# Side-chain edits in a minibinder against an Anaerolineae anticodon-binding domain

The surface covered by the binder combines exposed hydrophobic side chains with several acidic ones, drawn from the loops, helices and a strand of an anticodon-binding domain-containing protein from an Anaerolineae bacterium. The 89-residue minibinder meets it mainly through its third and fourth helices.

Target sequence: MGVTRALACLAEEHRDEYGLVWPVSEAPYHVHLAALRGGEETADSLYAQLQEAGVEVLYDDRKEAPGVKFNDADLIGLPLRLTVSKRSLKNGGVEAKLRRETERQIVPLTDAVAHVRNQIQVLQSDT

Starting binder: DKEFKKKIKKNAKKVVKEAKKFLSDDDYKKFVKIMEKMAYDPDITSFVDNALEENRIVRNRLKEDDARKFKRALMGFWISYARALKASQ

Folding the sequences together gives this model.
């Protein structure tokens, strides 16, 4: 099957106005980790922890504006985004957002890996 | 389409260049082959399998500092690929 035909199938079921929306079973990575200003050191540590736990993570530690990173995350369209910033740390941890939902939640750093694994498992059982 | 393909190939070359710095010769040859398939022969089913294999080759061989340029290059590759996919529809 060629790229055009596969993209047509993907486009109708696995995209929205912001970008791609990978189902967890087809996603090349499960987690998009964004490091924002003030969260860089913590994000580096969380990335290592997620990798050690076997989580497929795409890590954005570029020196780019938050809006650029969020737009790029939606464009790539992985199932779960984690954001570590000065603000999220002040609010108690890591900001977690499912690609298909608008709600964001702060997850304590000590719970972050367990939270991610649980969310991936939930997404996998829904398919 | 041609402009998106140029950007995908350019970013794939950056990823390969950074990967050479830390992969063994054998792993590097496998990695280059995978990146070429993703950049030149974009079949979606094969692409996902290739992307998962790309991740498996590198994920446990990188130190955080050694991998920073690679991770940024990889981000650029995925952005250029996702833009091409979105624009093709």
């Amino acid at each position: 099957m060629g790229v055009t035909r596969a993209l047509a199938c993907l486009a109708e079921e696995h995209r929205d106005e912001y970008g791609l929306v990978w189902p967890v079973s087809e996603a090349p990575y499960h987690v998009h980790l964004a490091a924002l200003r003030g969260g860089e050191e913590t994000a580096d540590s969380l990335y290592a922890q997620l990798q050690e736990a076997g989580v497929e993570v795409l890590y954005d530690d570029r020196k780019e504006a938050p809006g650029v990173k969020f737009n790029d995350a939606d464009l790539i369209g992985l199932p779960l985004r984690l954001t570590v910033s000065k603000r999220s740390l002040k609010n108690g941890g890591v900001e977690a957002k499912l690609r298909r939902e608008t709600e964001r939640q702060i997850v304590p750093l000590t719970d972050a890996v367990a939270h991610v694994r649980n969310q991936i498992q939930v997404l996998q059982s829904d398919t | 389409d041609k402009e998106f393909k140029k950007k995908i190939k350019k970013n794939a070359k950056k990823v390969v260049k950074e990967a050479k710095k830390f992969l063994s010769d054998d792993d590097y040859k496998k990695f280059v082959k995978i990146m070429e398939k993703m950049a030149y022969d974009p079949d979606i089913t094969s692409f996902v399998d290739n992307a998962l294999e790309e991740n498996r080759i590198v994920r446990n061989r990188l130190k955080e500092d050694d991998a920073r340029k690679f991770k940024r290059a990889l981000m650029g590759f995925w952005i250029s690929y996702a833009r091409a996919l979105k624009a093709s529809q």

All structures and binding changes are computational predictions, unconfirmed by measurement. Each round edits the binder and compares it with the reference, the best design up to that point.

## Helix 4 and its neighbours

Round 1 introduces R68K/A84E, which is predicted to cause a large loss in affinity. Binder Arg68 forms salt bridges with target Asp44 and Asp61, whereas lysine only grazes them. Position 84 makes no stable contact either way. The lost bridges are a plausible cause, although the added glutamate may contribute.

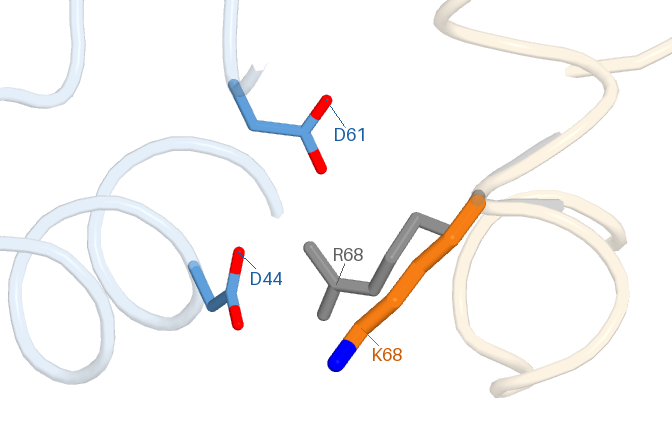
R68K beside target Asp44 and Asp61, with the old side chain gray, the new one orange and target residues blue. Throughout, dashed lines are the polar contacts of just the one model drawn; only those that persist from model to model count as bonds in the text.

In round 2, A51L/R68Q/W78F strongly disfavors binding in the model, and no reliable complex emerges. In the reference, binder Ala51 rests on target Pro28, and binder Trp78 covers target Pro28, Tyr29, Leu58 and Ile76. Crowding at 51, a smaller ring at 78 or lost charge at 68 could each be responsible.

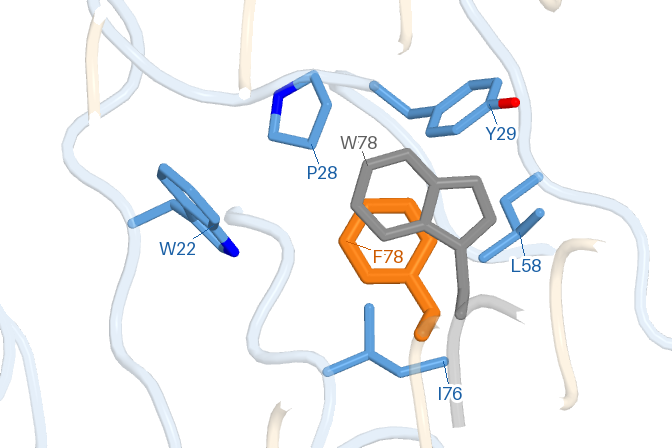
W78F with target Trp22, Pro28, Tyr29, Leu58 and Ile76.

For the round 3 binder, carrying E64N/I79R/L85W, predicted association is heavily disfavored. The edits remove a like charge near target Asp44, replace an isoleucine lying against target Asp72, and enlarge a leucine touching target Leu7 and Leu20. The binder cannot be placed with confidence, so their effects remain unresolved.

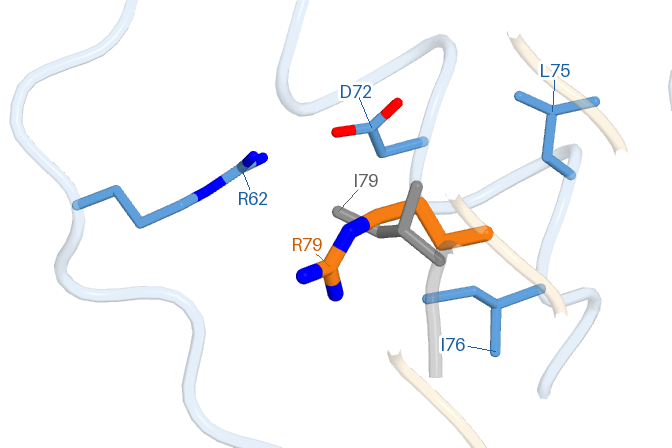
I79R with target Arg62, Asp72, Leu75 and Ile76.

Round 4 tests K86S, which probably makes no real difference to computed affinity. Binder Lys86 hydrogen-bonds to the backbone of target Glu17 and touches Gly19, while serine only brushes that area. The bond therefore appears dispensable. The starting design remains the reference.

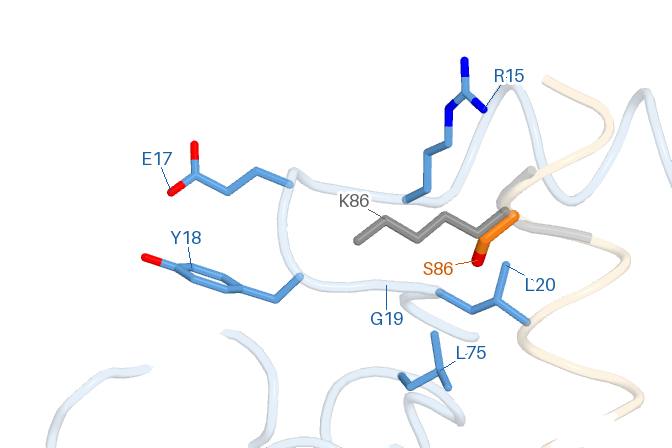
K86S with target Arg15, Glu17, Gly19, Leu20 and Leu75.

## The central face and its borders

Applied in round 5, D49L/M75L/W78Y favors binding in the model. Binder Leu49 reaches target Leu7, where aspartate made no lasting contact. Binder Leu75 keeps methionine's contacts with target Leu58, Asp60 and Arg62, but not His32. Binder Tyr78 keeps tryptophan's with target Tyr29, Leu58 and Ile76, but not Pro28.

The binder also shifts, bringing its Ile44 against target Ala11, Arg15 and Leu20 while giving up a few helix 4 contacts. Better hydrophobic seating may explain the gain, though no single edit can be credited. All three enter the reference.

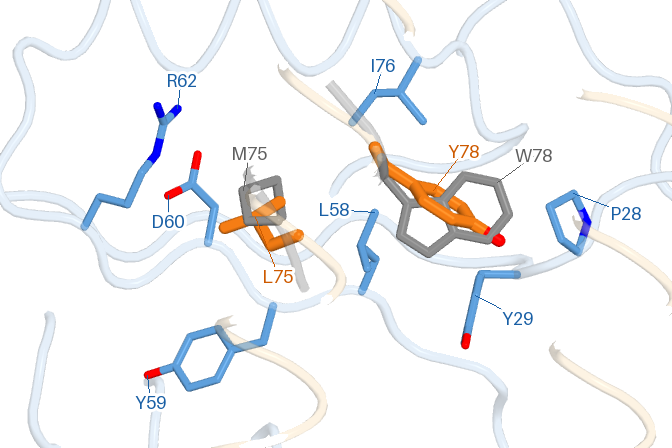
M75L/W78Y with target Pro28, Tyr29, Leu58, Asp60, Arg62 and Ile76.

With I79E in round 6, predicted association falls far below that of the reference, and no dependable pose is found. Binder Ile79 lies against target Asp72. Glutamate presumably sacrifices nonpolar packing and also places one negative charge beside another.

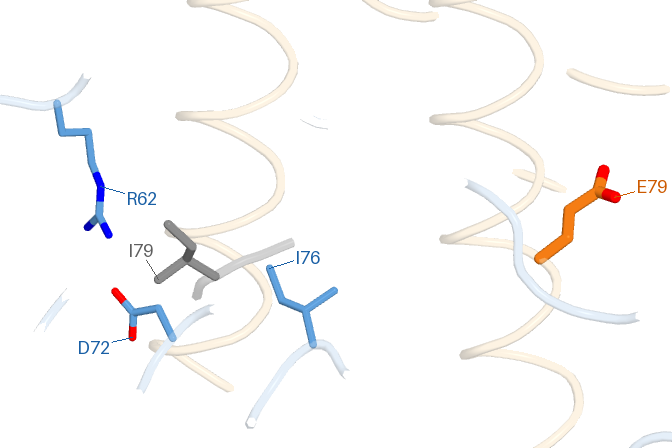
I79E, overlaid on the earlier design's pose, with target Arg62, Asp72 and Ile76.

Round 7 makes the edit S46T, and the prediction is a gain in affinity. Neither serine nor threonine touches the target consistently at this helix 3 position, although binder Leu74 regains contact with target Leu58. The effect may be indirect, as the local contacts do not explain it. Thr46 is carried forward.

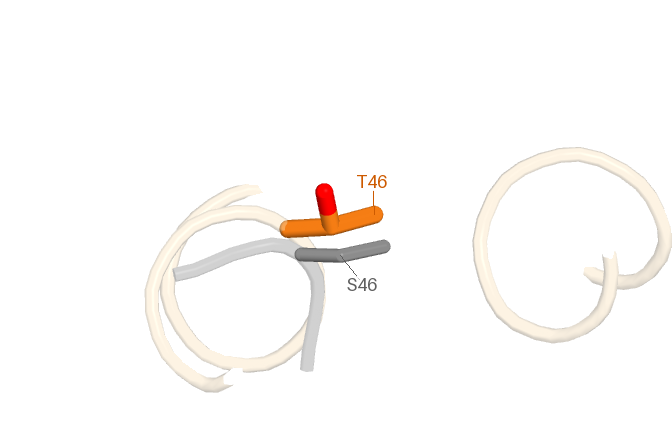
S46T, with no target residue close enough to be drawn.

In round 8, R59Y/R83E is computed to disfavor binding strongly, leaving no credible complex. In the reference, binder Arg59 forms a salt bridge with target Glu56, and binder Arg83 with target Asp72. Losing both bridges probably outweighs any relief of the repulsion between binder Arg83 and target Arg62.

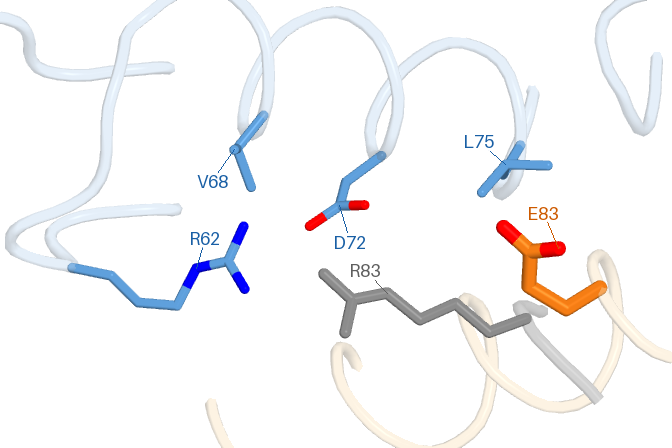
R83E with target Arg62, Val68, Asp72 and Leu75.

## Around target Trp22, Pro28 and Leu58

For the round 9 binder, carrying L52A/N55L, modelled association is strongly disfavored. Binder Ala52 scarcely reaches target Pro28, which leucine contacted. Binder Leu55 touches target Tyr29 and Glu56 but cannot make asparagine's hydrogen bonds to Glu56 and the Pro28 backbone. Either deficit could matter.

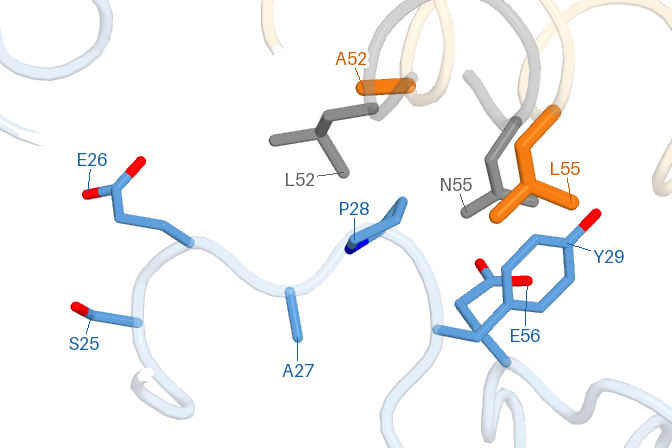
L52A/N55L with target Glu26, Pro28, Tyr29 and Glu56.

Round 10 combines A51I/L52V/L75Y, with a large expected loss in affinity. Binder Ile51 and Val52 both keep target Pro28 and add Trp22, and binder Tyr75 adds a hydrogen bond to target His32. However, binder Phe47 loses target Trp22, and binder Glu54 loses its hydrogen bond to target Tyr29. The new contacts may come at the expense of overall fit.

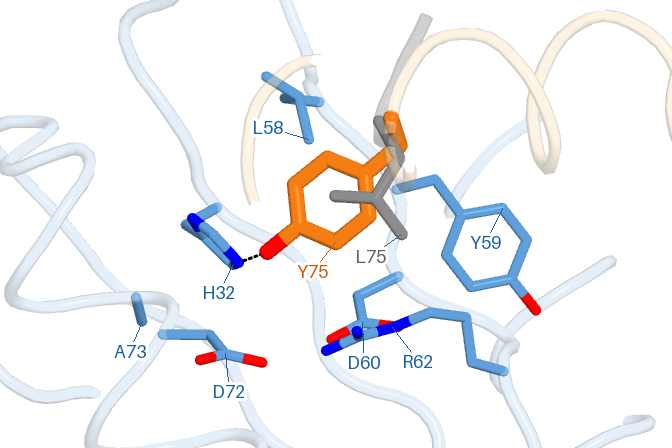
L75Y with target His32, Leu58, Asp60 and Arg62.

Applied in round 11, A82F markedly disfavors predicted binding. Binder Ala82 sits against target Leu75 and Ile76, and phenylalanine additionally reaches target Leu20. Meanwhile, binder Phe47 loses that leucine, and binder Ala51 and Leu52 lose target Pro28. The ring seems to wedge helix 3 away from a site better suited to a small residue.

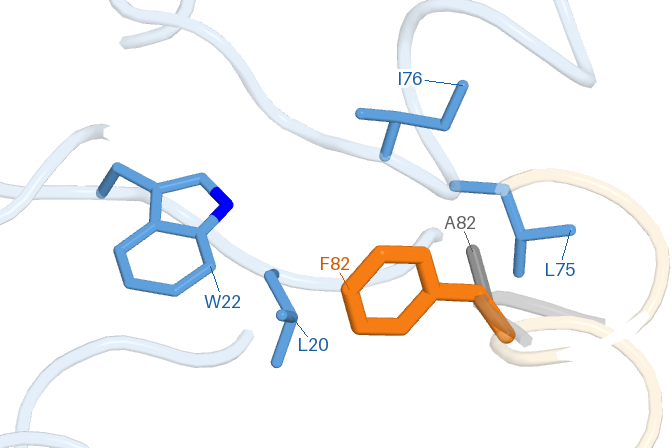
A82F with target Leu20, Trp22, Leu75 and Ile76.

With F47N/R59F in round 12, computed association is far less favorable and the binder's position is uncertain. Binder Phe47 covers target Leu20 and Trp22, a greasy patch ill suited to asparagine. Phenylalanine at 59 cannot form the salt bridge to target Glu56. The two likely costs cannot be separated.

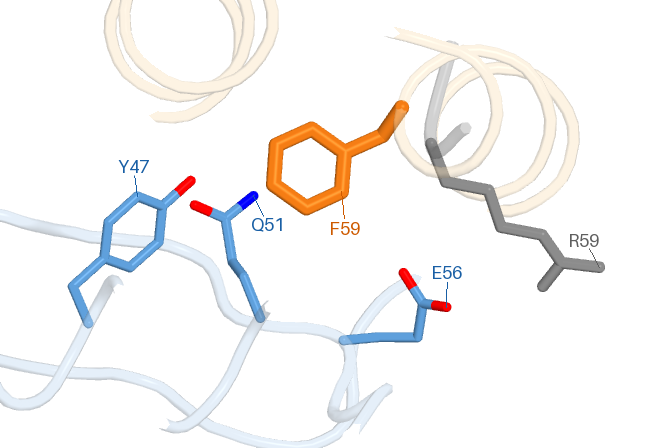
R59F, overlaid on the earlier design's pose, with target Tyr47, Gln51 and Glu56.

## The target strand and the interface margins

Round 13 introduces L75V/L85N, and the forecast is a large drop in affinity, with no trustworthy pose. Binder Leu75 spans target Leu58, Asp60 and Arg62, which valine may be too short to do. Binder Leu85 only skims target Arg15 and Leu20, but its replacement may also contribute.

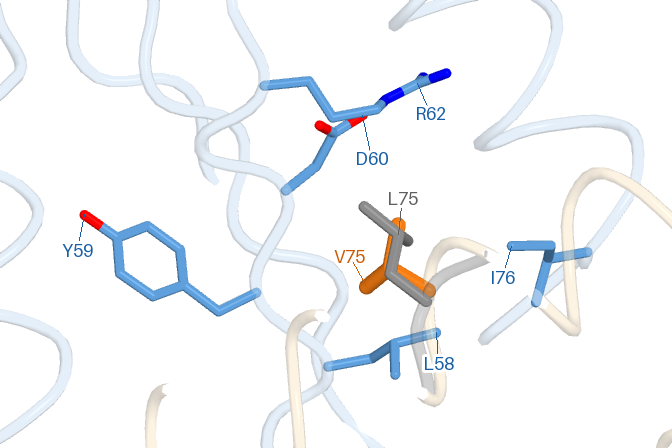
L75V, overlaid on the earlier design's pose, with target Leu58, Asp60 and Arg62.

In round 14, L75A/Q89Y strongly disfavors modelled binding and yields no reliable complex. Alanine removes most of the side chain that meets target Leu58, while tyrosine replaces the binder's terminal glutamine beside target Arg15. The result is consistent with a need for reach at position 75, without isolating it.

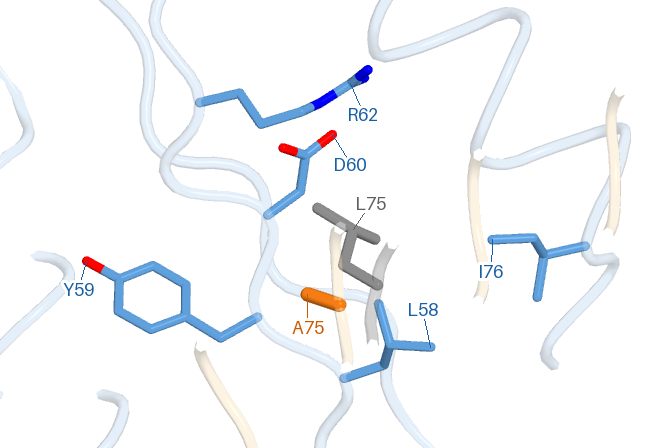
L75A with target Leu58, Asp60 and Arg62.

For the round 15 binder, carrying A39I/N55H/L75M, predicted association is heavily disfavored. Position 39 has no lasting target contact. Binder His55 preserves both of asparagine's hydrogen bonds, and binder Met75 exchanges target Arg62 for Tyr59. Elsewhere, the binder loses contacts with target Tyr29, Leu58 and Arg62. These changes do not identify which edit is responsible.

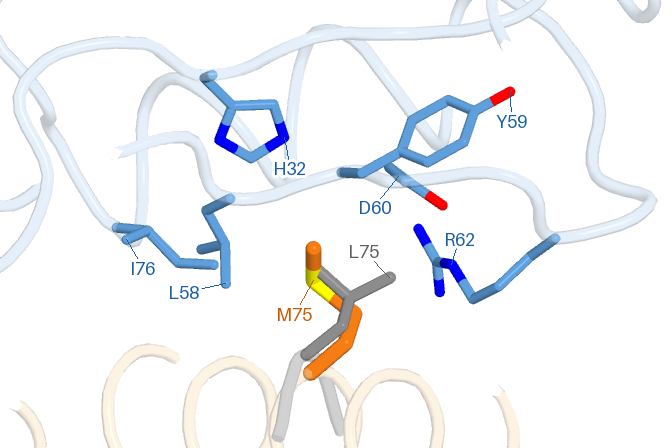
L75M with target Leu58, Tyr59, Asp60 and Arg62.

Round 16 pairs T45W/I79Q, for a large predicted loss in affinity and an unresolved pose. Tryptophan may crowd target Leu7, which binder Thr45 touches. Glutamine replaces the isoleucine lying against target Arg62 and Asp72. Glutamine, glutamate and arginine all fare poorly at 79, suggesting a nonpolar preference, although only glutamate is tested alone.

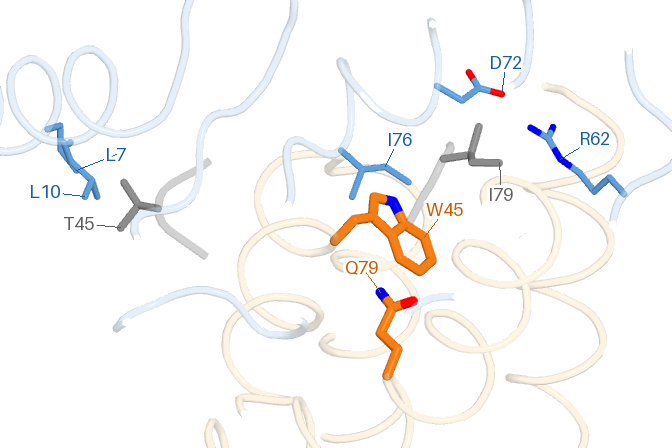
T45W/I79Q, overlaid on the earlier design's pose, with target Leu7, Leu10, Arg62 and Asp72.

## Around target Glu56 and Tyr47

Applied in round 17, N55H/F70L is predicted to favor binding. Binder His55 retains the hydrogen bonds to target Glu56 and the Pro28 backbone, and its ring adds packing against both residues. Position 70 has no stable target contact before or after. Binder Ala51 gains target Trp22, and binder Leu62 gains a backbone hydrogen bond to target Gln51, although other contacts lapse, including the bridge from binder Arg68 to target Asp44.

Histidine plausibly helps, but it also appears in round 15, so the gain is assigned only to the pair. Both edits join the reference.

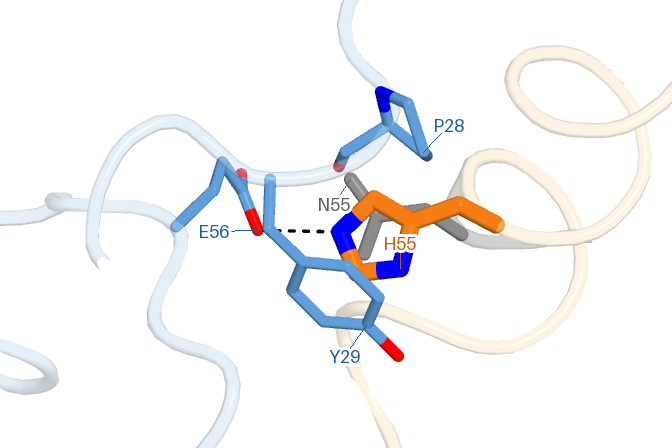
N55H with target Pro28, Tyr29 and Glu56.

With K71V/Q89H in round 18, computed association is far weaker, and no pose is dependable. Binder Lys71 lies against target Tyr47, whereas binder Gln89 only brushes target Arg15 and Asp16. Valine's shorter reach and lower helix propensity are possible causes, but histidine's role is unknown.

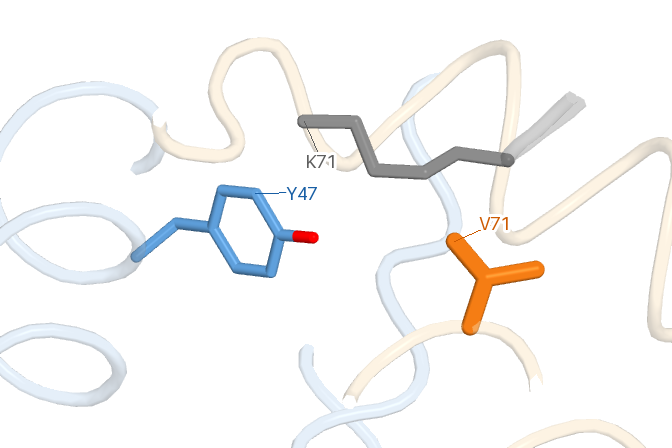
K71V, overlaid on the earlier design's pose, with target Tyr47.

## The interface as a whole

The best design is that of round 17, carrying S46T/D49L/N55H/F70L/M75L/W78Y. Its predicted binding is far better than that of the starting design, and its interface is modelled with confidence.

Final binder: DKEFKKKIKKNAKKVVKEAKKFLSDDDYKKFVKIMEKMAYDPDITTFVLNALEEHRIVRNRLKEDDARKLKRALLGFYISYARALKASQ

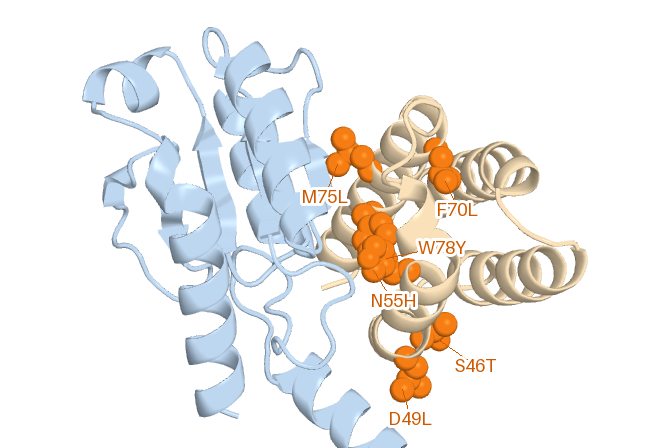
The final complex, with the target pale blue, the binder pale orange and side chains that differ from the start as orange spheres.

The predictions favor a closely fitted hydrophobic face. Binder Ile44, Phe47, Val48 and Ala51 cover the patch around target Leu20 and Trp22, and binder Tyr78 lies against target Pro28, Tyr29 and Ile76. On the binder, position 75 appears best served by leucine, 79 by a nonpolar side chain and 82 by a small one, with the evidence for 79 and 82 including single edits.

Around this face, the models favor complementing the target's acids. Binder Arg59, Arg72 and Arg83 pair with target Glu56, Asp61 and Asp72, respectively. Position 55 appears to need a hydrogen-bonding side chain, and a long one at 71 reaches target Tyr47. Binder position 86 tolerates serine.

The predictions argue against bulk at binder position 82, negative charge near target Asp72, and combinations that shorten position 75 or remove the arginines at 59 or 68. Added contacts at one position are not enough when the surrounding packing is lost.